A binder for this site has to satisfy a chemically mixed surface. The target, an AimR family lysis-lysogeny pheromone receptor from the Bacillus subtilis group, presents aliphatic and aromatic side chains on its helices, interspersed with polar groups and flanked by loops bearing acidic residues. The problem is to cover the nonpolar patches without crowding them or leaving a buried polar group unpaired.

Target sequence: MNIGEFGLMKSTLTLLDFSSLPEGFIKDSYKSRVSMLQANISLNENNLIEARKHSNIAIMQSNVNRICFFAHLTIGNTLIFENYEEAMLAYIEAKKYVLNDTHKEMLNGALCFLANVWNKENPWVNYESDDIKYQQLRAFYYIKNNNLDKANELLESLSNRDQDENELGFYFYYKGLISKQKSDFYKSITYFKKSDDKYFIQLTIIELEKLGCDPELLNLI

Starting binder sequence: MRSRFERSFPLSGLYIGRLLLLDLNPALIRSIKAVRENPDLSEEEKAETIRRLSEARKAIDRAV

Computed backbone of the complex, before any changes:
């Protein structure tokens, strides 16, 4: 049986040891990258307090722009389902440290998703991009605004794309929001489990609970 | 064909972790050089530390 990508990431963390380096800025920079890796492993495991703790430790270890961007982005990601205003403040802080177009796209996607979750005004919808993540975010936007015909059209087009397991978790979650069928939500759970995503799987678990499924039994699927 | 860096949802801890692992490869190369040139380390200490850092580089290559 092969270890999945997340399992490899966790095992790699156990090998990262910079204690032999001289004390100073360079050692601190590497330690901050390890702290950020631990923060995102914690996020994926739904250990949100630990994810924020490690993000703050990383900033204290090395406050360079790349670390501060990822730290504040990660803090924002941990807050998505807890507090709209606090998540927004973290993302605004991350914006100060954007270094390139990849950071801009990551932040735009995060803001778009946050606005969709809370059904807030959403100026971050990308209507032009054919990128899978932007098509999914746009479909979610249409669902939240009860434009189910447009959402279905996008999801139909996505069914022919090469989506990875985590993307398929979201894809079937969105299909389930439209169909209200347990079978779509069970597929979503399956793919979130395959990608070891204990954080976003909760979106789908909540919907299955609304449909009468026992949440403790959902861990057995 | 999509690269691994074009795929994942940007909020995913897996995606962000992948980006962070990639940033560590150049750092590990610099660390190996620093250990090799450190006069305060014995040859045994150098060899063991370089072995651990090289294992970490190999593990990153498998993970990304």

The starting design is a 64-residue minibinder that meets the target through an N-terminal loop and two helices. All structures and outcomes here are computed, so any verdict on binding describes a predicted interface that no experiment has tested. Each variant makes one substitution in the parent, the best design up to that point.

L11S changes a leucine in the binder's loop that rests against the target's Asn77, Ile80, Ala110, Phe113 and Phe200. The variant scores level with the parent. Serine only grazes target Asn77, Met106 and Phe200, but binder Phe9 shifts and finds new partners, which may offset the loss. Leucine stays.

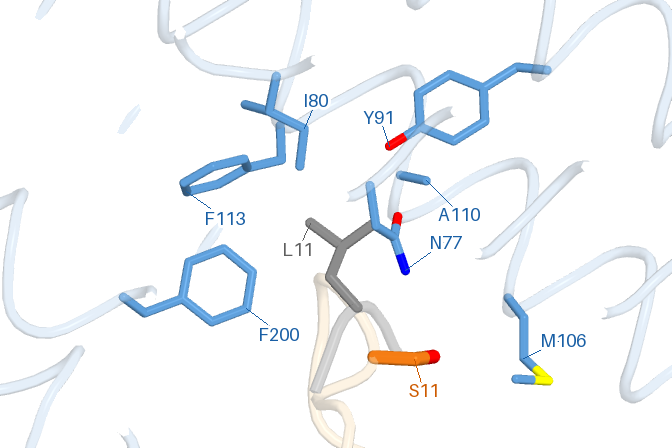
L11S near target Asn77, Ile80, Phe113 and Phe200, with the old side chain gray, the new one orange and target residues blue. The close-ups each come from a single predicted structure, whose polar contacts are dashed; only those that persist from model to model count as bonds in the text.

In the binder's first helix, L21R replaces a leucine nestled against target Met9, Thr12 and Leu37. It scores far below the parent, and no reliable binding arrangement emerges. A long, charged side chain is probably hard to accommodate on this mostly nonpolar patch.

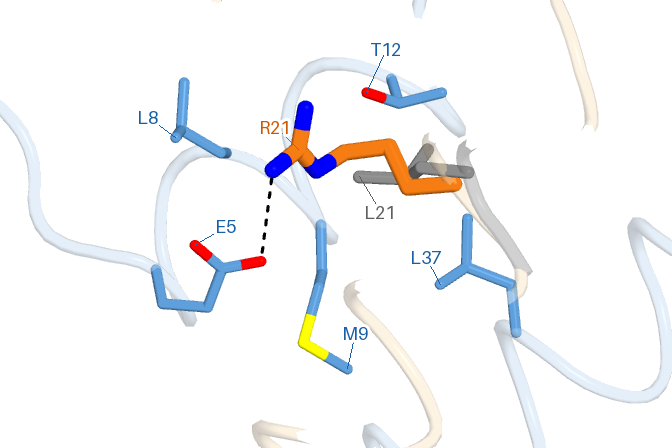
L21R beside target Met9, Thr12 and Leu37.

S31F enlarges a serine farther along that helix, where it touches the target's Leu21. The score is essentially unchanged. The ring reaches target Ile26 and Tyr30, while binder Ala27 loses its contact with Tyr30, so the substitution seems to trade contacts without improving the fit. It is not kept.

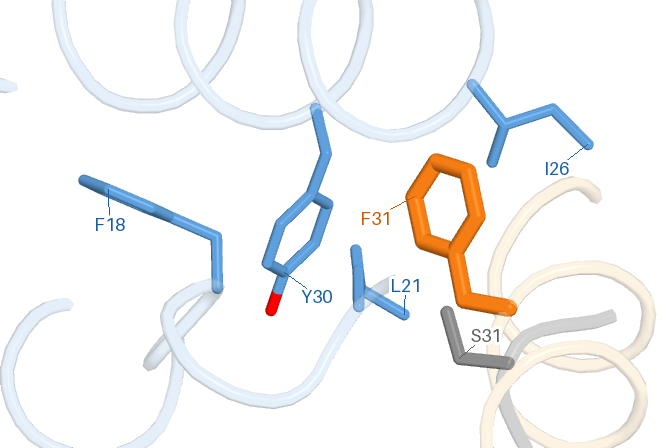
S31F with target Phe18, Leu21, Ile26 and Tyr30.

Binder Leu28 lies against target Leu16 and Phe18, and L28F makes it aromatic. This variant falls far below the parent and cannot be placed on the target with confidence. The rigid ring may need more room than the leucine's niche allows.

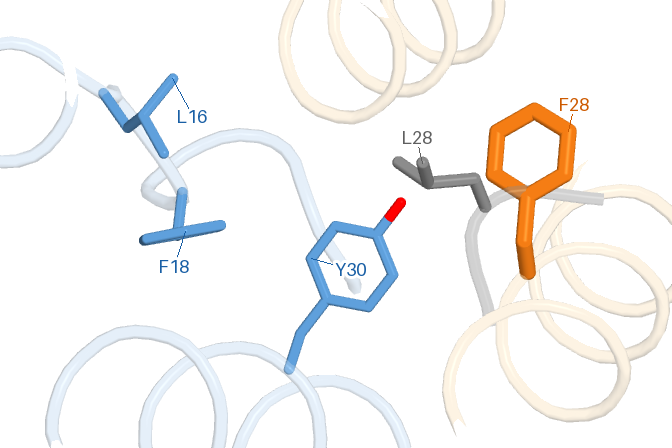
L28F next to target Leu16, Phe18 and Tyr30.

I16N puts an amide in place of a first-helix isoleucine that contacts target Asn40, Phe70 and Met106. The result scores below the parent. Asparagine still touches Asn40 and Phe70, and even hydrogen-bonds to Asn40, but it loses Met106. The new bond apparently does not repay the lost nonpolar packing and the cost of taking an amide out of water.

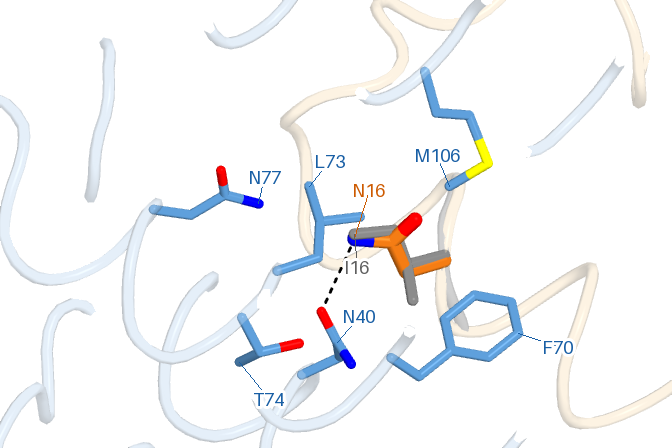
I16N among target Asn40, Phe70 and Met106.

Back in the binder's loop, R7L removes an arginine that forms a salt bridge with target Asp162 and leans on Asp164. The variant and the parent score about alike. Leucine instead touches target Lys133. The salt bridge appears dispensable, perhaps because water competes well for these charges, but with nothing gained the arginine remains.

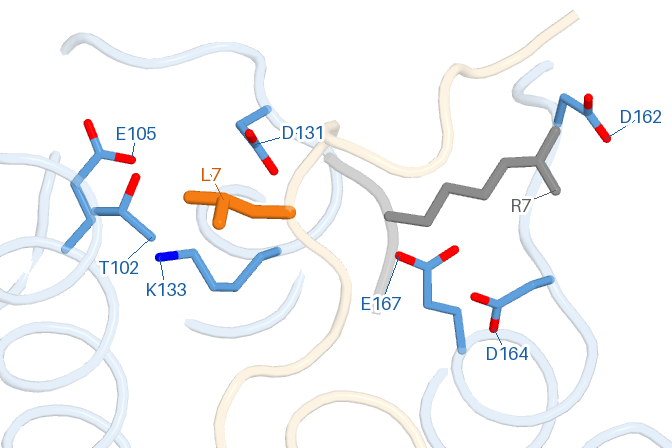
L14I comes next in the text, while this view shows R7L near target Lys133, Asp162 and Asp164.

L14I moves the branch point of a first-helix leucine that touches target Glu5, Phe6 and Met9. The score holds steady. Isoleucine keeps Glu5 and Phe6 and exchanges Met9 for Asn44, suggesting that either shape serves here. The parent is retained.

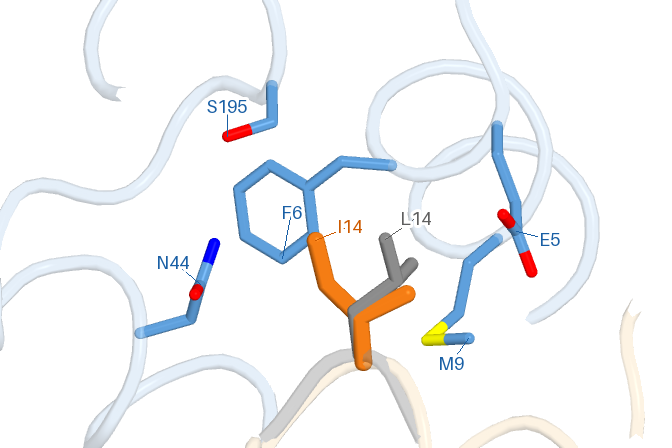
L14I with target Glu5, Phe6, Met9 and Asn44.

L28W places a tryptophan where the binder's leucine meets target Leu16 and Phe18. It scores far below the parent, with no dependable model of the complex. Together with the phenylalanine result, this points to a position that cannot take a bulky ring.

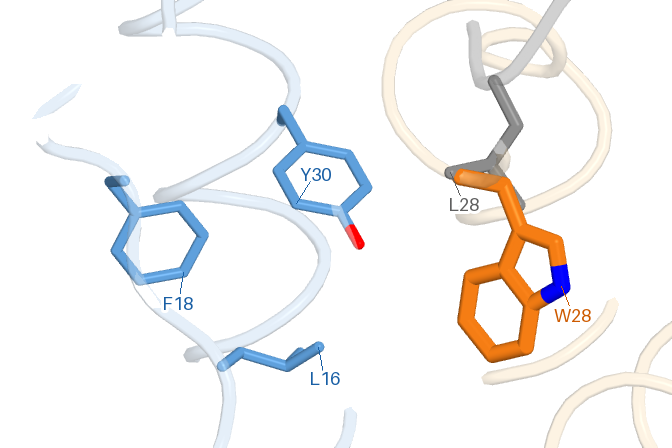
L28W next to target Leu16, Phe18 and Tyr30.

On the binder's second helix, A56S adds a hydroxyl to an alanine that touches target Leu15. This variant scores above the parent and takes its place. Serine contacts target Leu16 and hydrogen-bonds to the backbone of Asp17, while binder Leu28 gains a backbone hydrogen bond to target Tyr30. Loops often leave backbone groups free, and a small polar side chain that reaches one may help seat the helix.

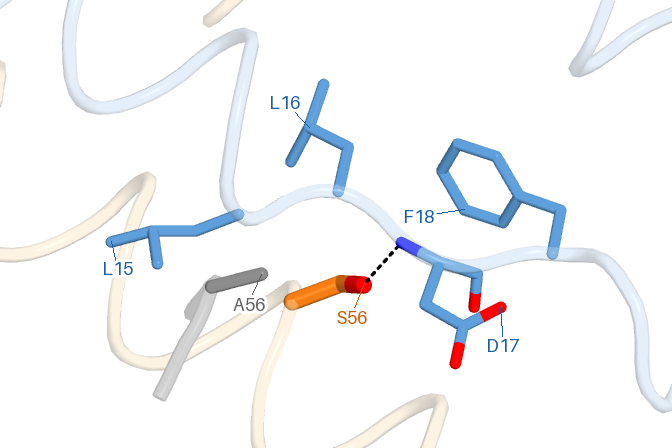
A56S alongside target Leu15, Leu16, Asp17 and Phe18.

A63G strips the methyl group from a residue near the end of that helix, where it sits against target Leu8 and Thr12. The score drops far below the parent's. Glycine hardly reaches either residue, and binder Leu11 loses a backbone hydrogen bond to target Asn77. The methyl probably fills useful space, and glycine may also loosen the helix.

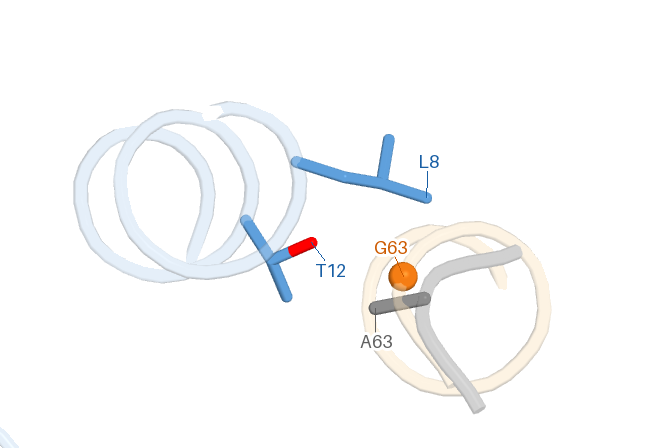
A63G facing target Leu8 and Thr12.

L21A shortens binder Leu21, which in the current parent contacts target Met9 and Leu37. It lands far below the parent, and its position on the target is uncertain. Since arginine also fares badly, the site likely needs both nonpolar character and enough volume to fill it.

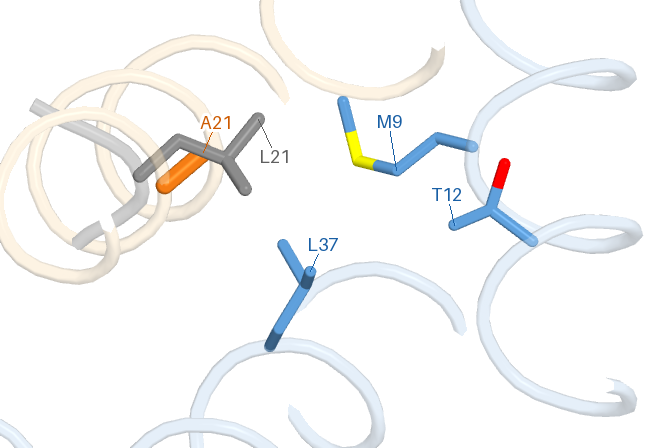
L21A beside target Met9, Thr12 and Leu37.

L24M exchanges a first-helix leucine, now touching target Tyr30 and Arg33, for methionine. Scoring above the parent, it is carried forward along with Ser56. Methionine keeps Arg33 and reaches target Leu16 in place of Tyr30, and binder Leu21 regains target Thr12. An unbranched, flexible chain may follow this surface more closely while remaining nonpolar.

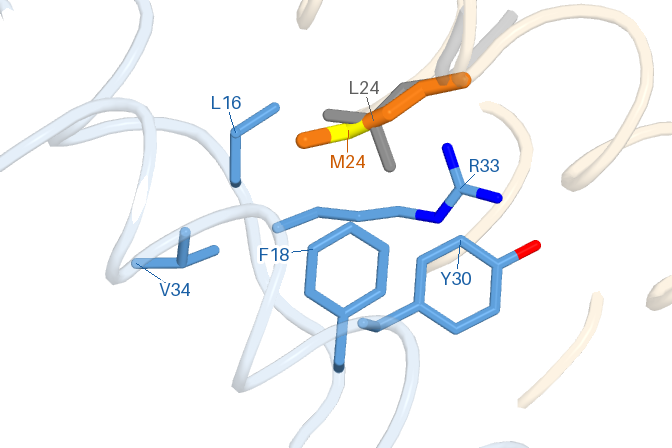
L24M among target Leu16, Phe18, Tyr30 and Arg33.

L53E introduces an acid on the second helix, where leucine rests on the target's Phe18 and Leu21. The variant scores far below the parent and yields no trustworthy bound structure. A carboxylate would probably be stranded against these nonpolar residues, and target Asp17 nearby could repel it.

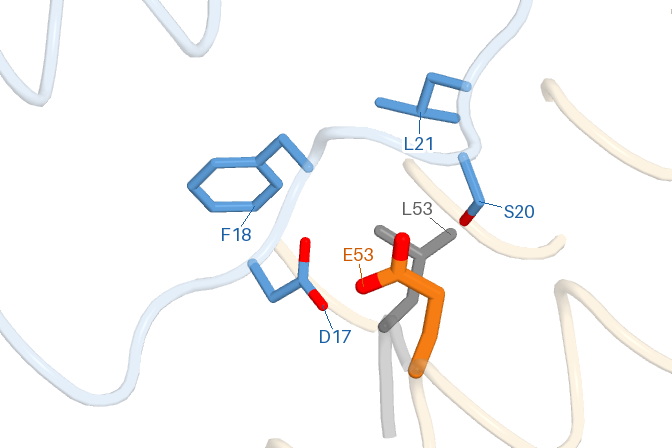
L53E laid onto the parent's pose, with target Asp17, Phe18, Ser20 and Leu21.

L28I alters binder Leu28, which now lies against target Tyr30 and hydrogen-bonds to it through the backbone. The score is on a par with the parent's. Isoleucine preserves both interactions and adds target Phe18. A side chain of leucine's size thus seems acceptable where rings are not, though the extra contact brings no benefit and leucine is kept.

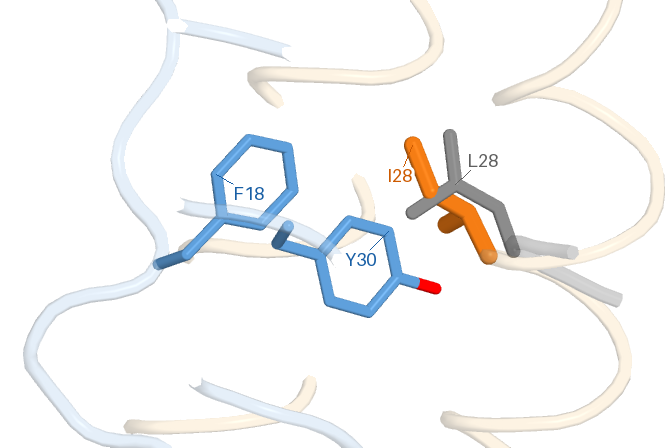
L28I with target Phe18 and Tyr30.

R52V replaces a second-helix arginine that makes a salt bridge to target Asp17 and a hydrogen bond to Ser19. It scores above the parent and becomes the new one. Valine packs against the target's Phe18 and Leu21. Meanwhile binder Glu48 gains a hydrogen bond to target Ser20, and binder Met24 and Leu53 reach target Tyr30, though a few contacts elsewhere lapse. Compact nonpolar packing plausibly offers more here than polar bonds that require a long side chain to be held still.

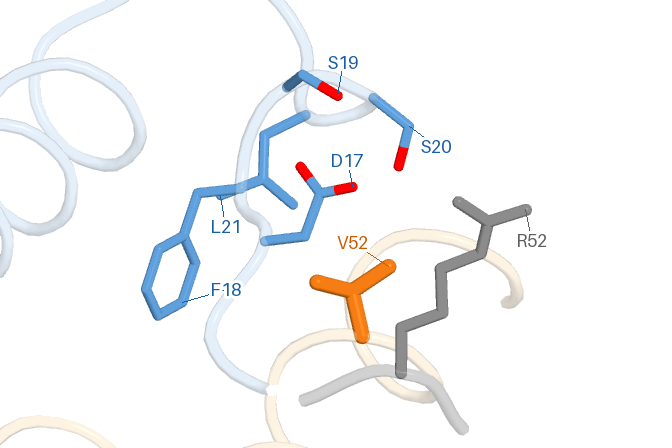
R52V alongside target Asp17, Phe18, Ser19 and Leu21.

T49M lengthens a second-helix threonine that touches the target's Leu21. The score barely moves. Methionine extends to target Pro22 and Ile26 as well, and these contacts do not explain the lack of gain. Threonine stays.

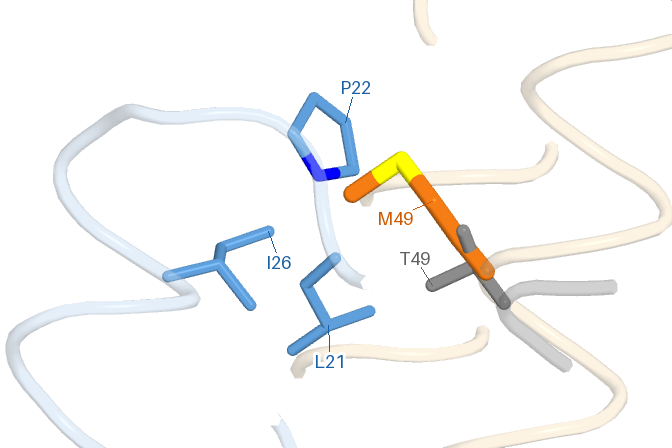
T49M near target Leu21, Pro22 and Ile26.

The best design overall combines A56S, L24M and R52V. It scores far above the starting design, and its interface is predicted with confidence.

Final binder sequence: MRSRFERSFPLSGLYIGRLLLLDMNPALIRSIKAVRENPDLSEEEKAETIRVLSESRKAIDRAV

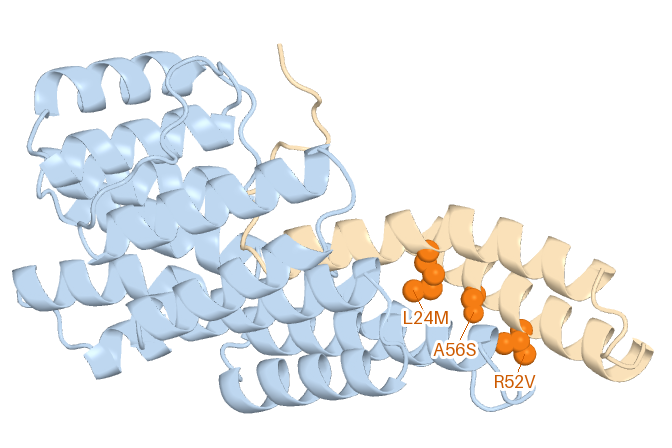
The final complex, with the target pale blue, the binder pale orange and the side chains that differ from the start as orange spheres.

The predictions favor a binder whose helices carry closely fitted nonpolar side chains. On the first helix, that means leucine at 21 against target Met9 and Leu37, isoleucine at 16 against target Asn40 and Phe70, methionine at 24 among target Leu16, Tyr30 and Arg33, and leucine or isoleucine at 28 beside target Tyr30. On the second, valine at 52 and leucine at 53 cover target Phe18, and alanine at 63 meets target Leu8 and Thr12. Serine is favored over alanine at binder position 56, although its hydrogen bond to the target's Asp17 backbone is no longer seen in the final model, where it rests on Phe18.

Binder positions 7, 11, 14, 31 and 49 tolerate the substitutions tried without gaining from them. The changes to avoid, on these predictions, are a charge at 21 or 53, an amide at 16, an aromatic ring at 28, and a smaller side chain at 21 or 63. Throughout, modelled binding appears to depend more on how well a side chain fits its patch than on how many neighbors it touches.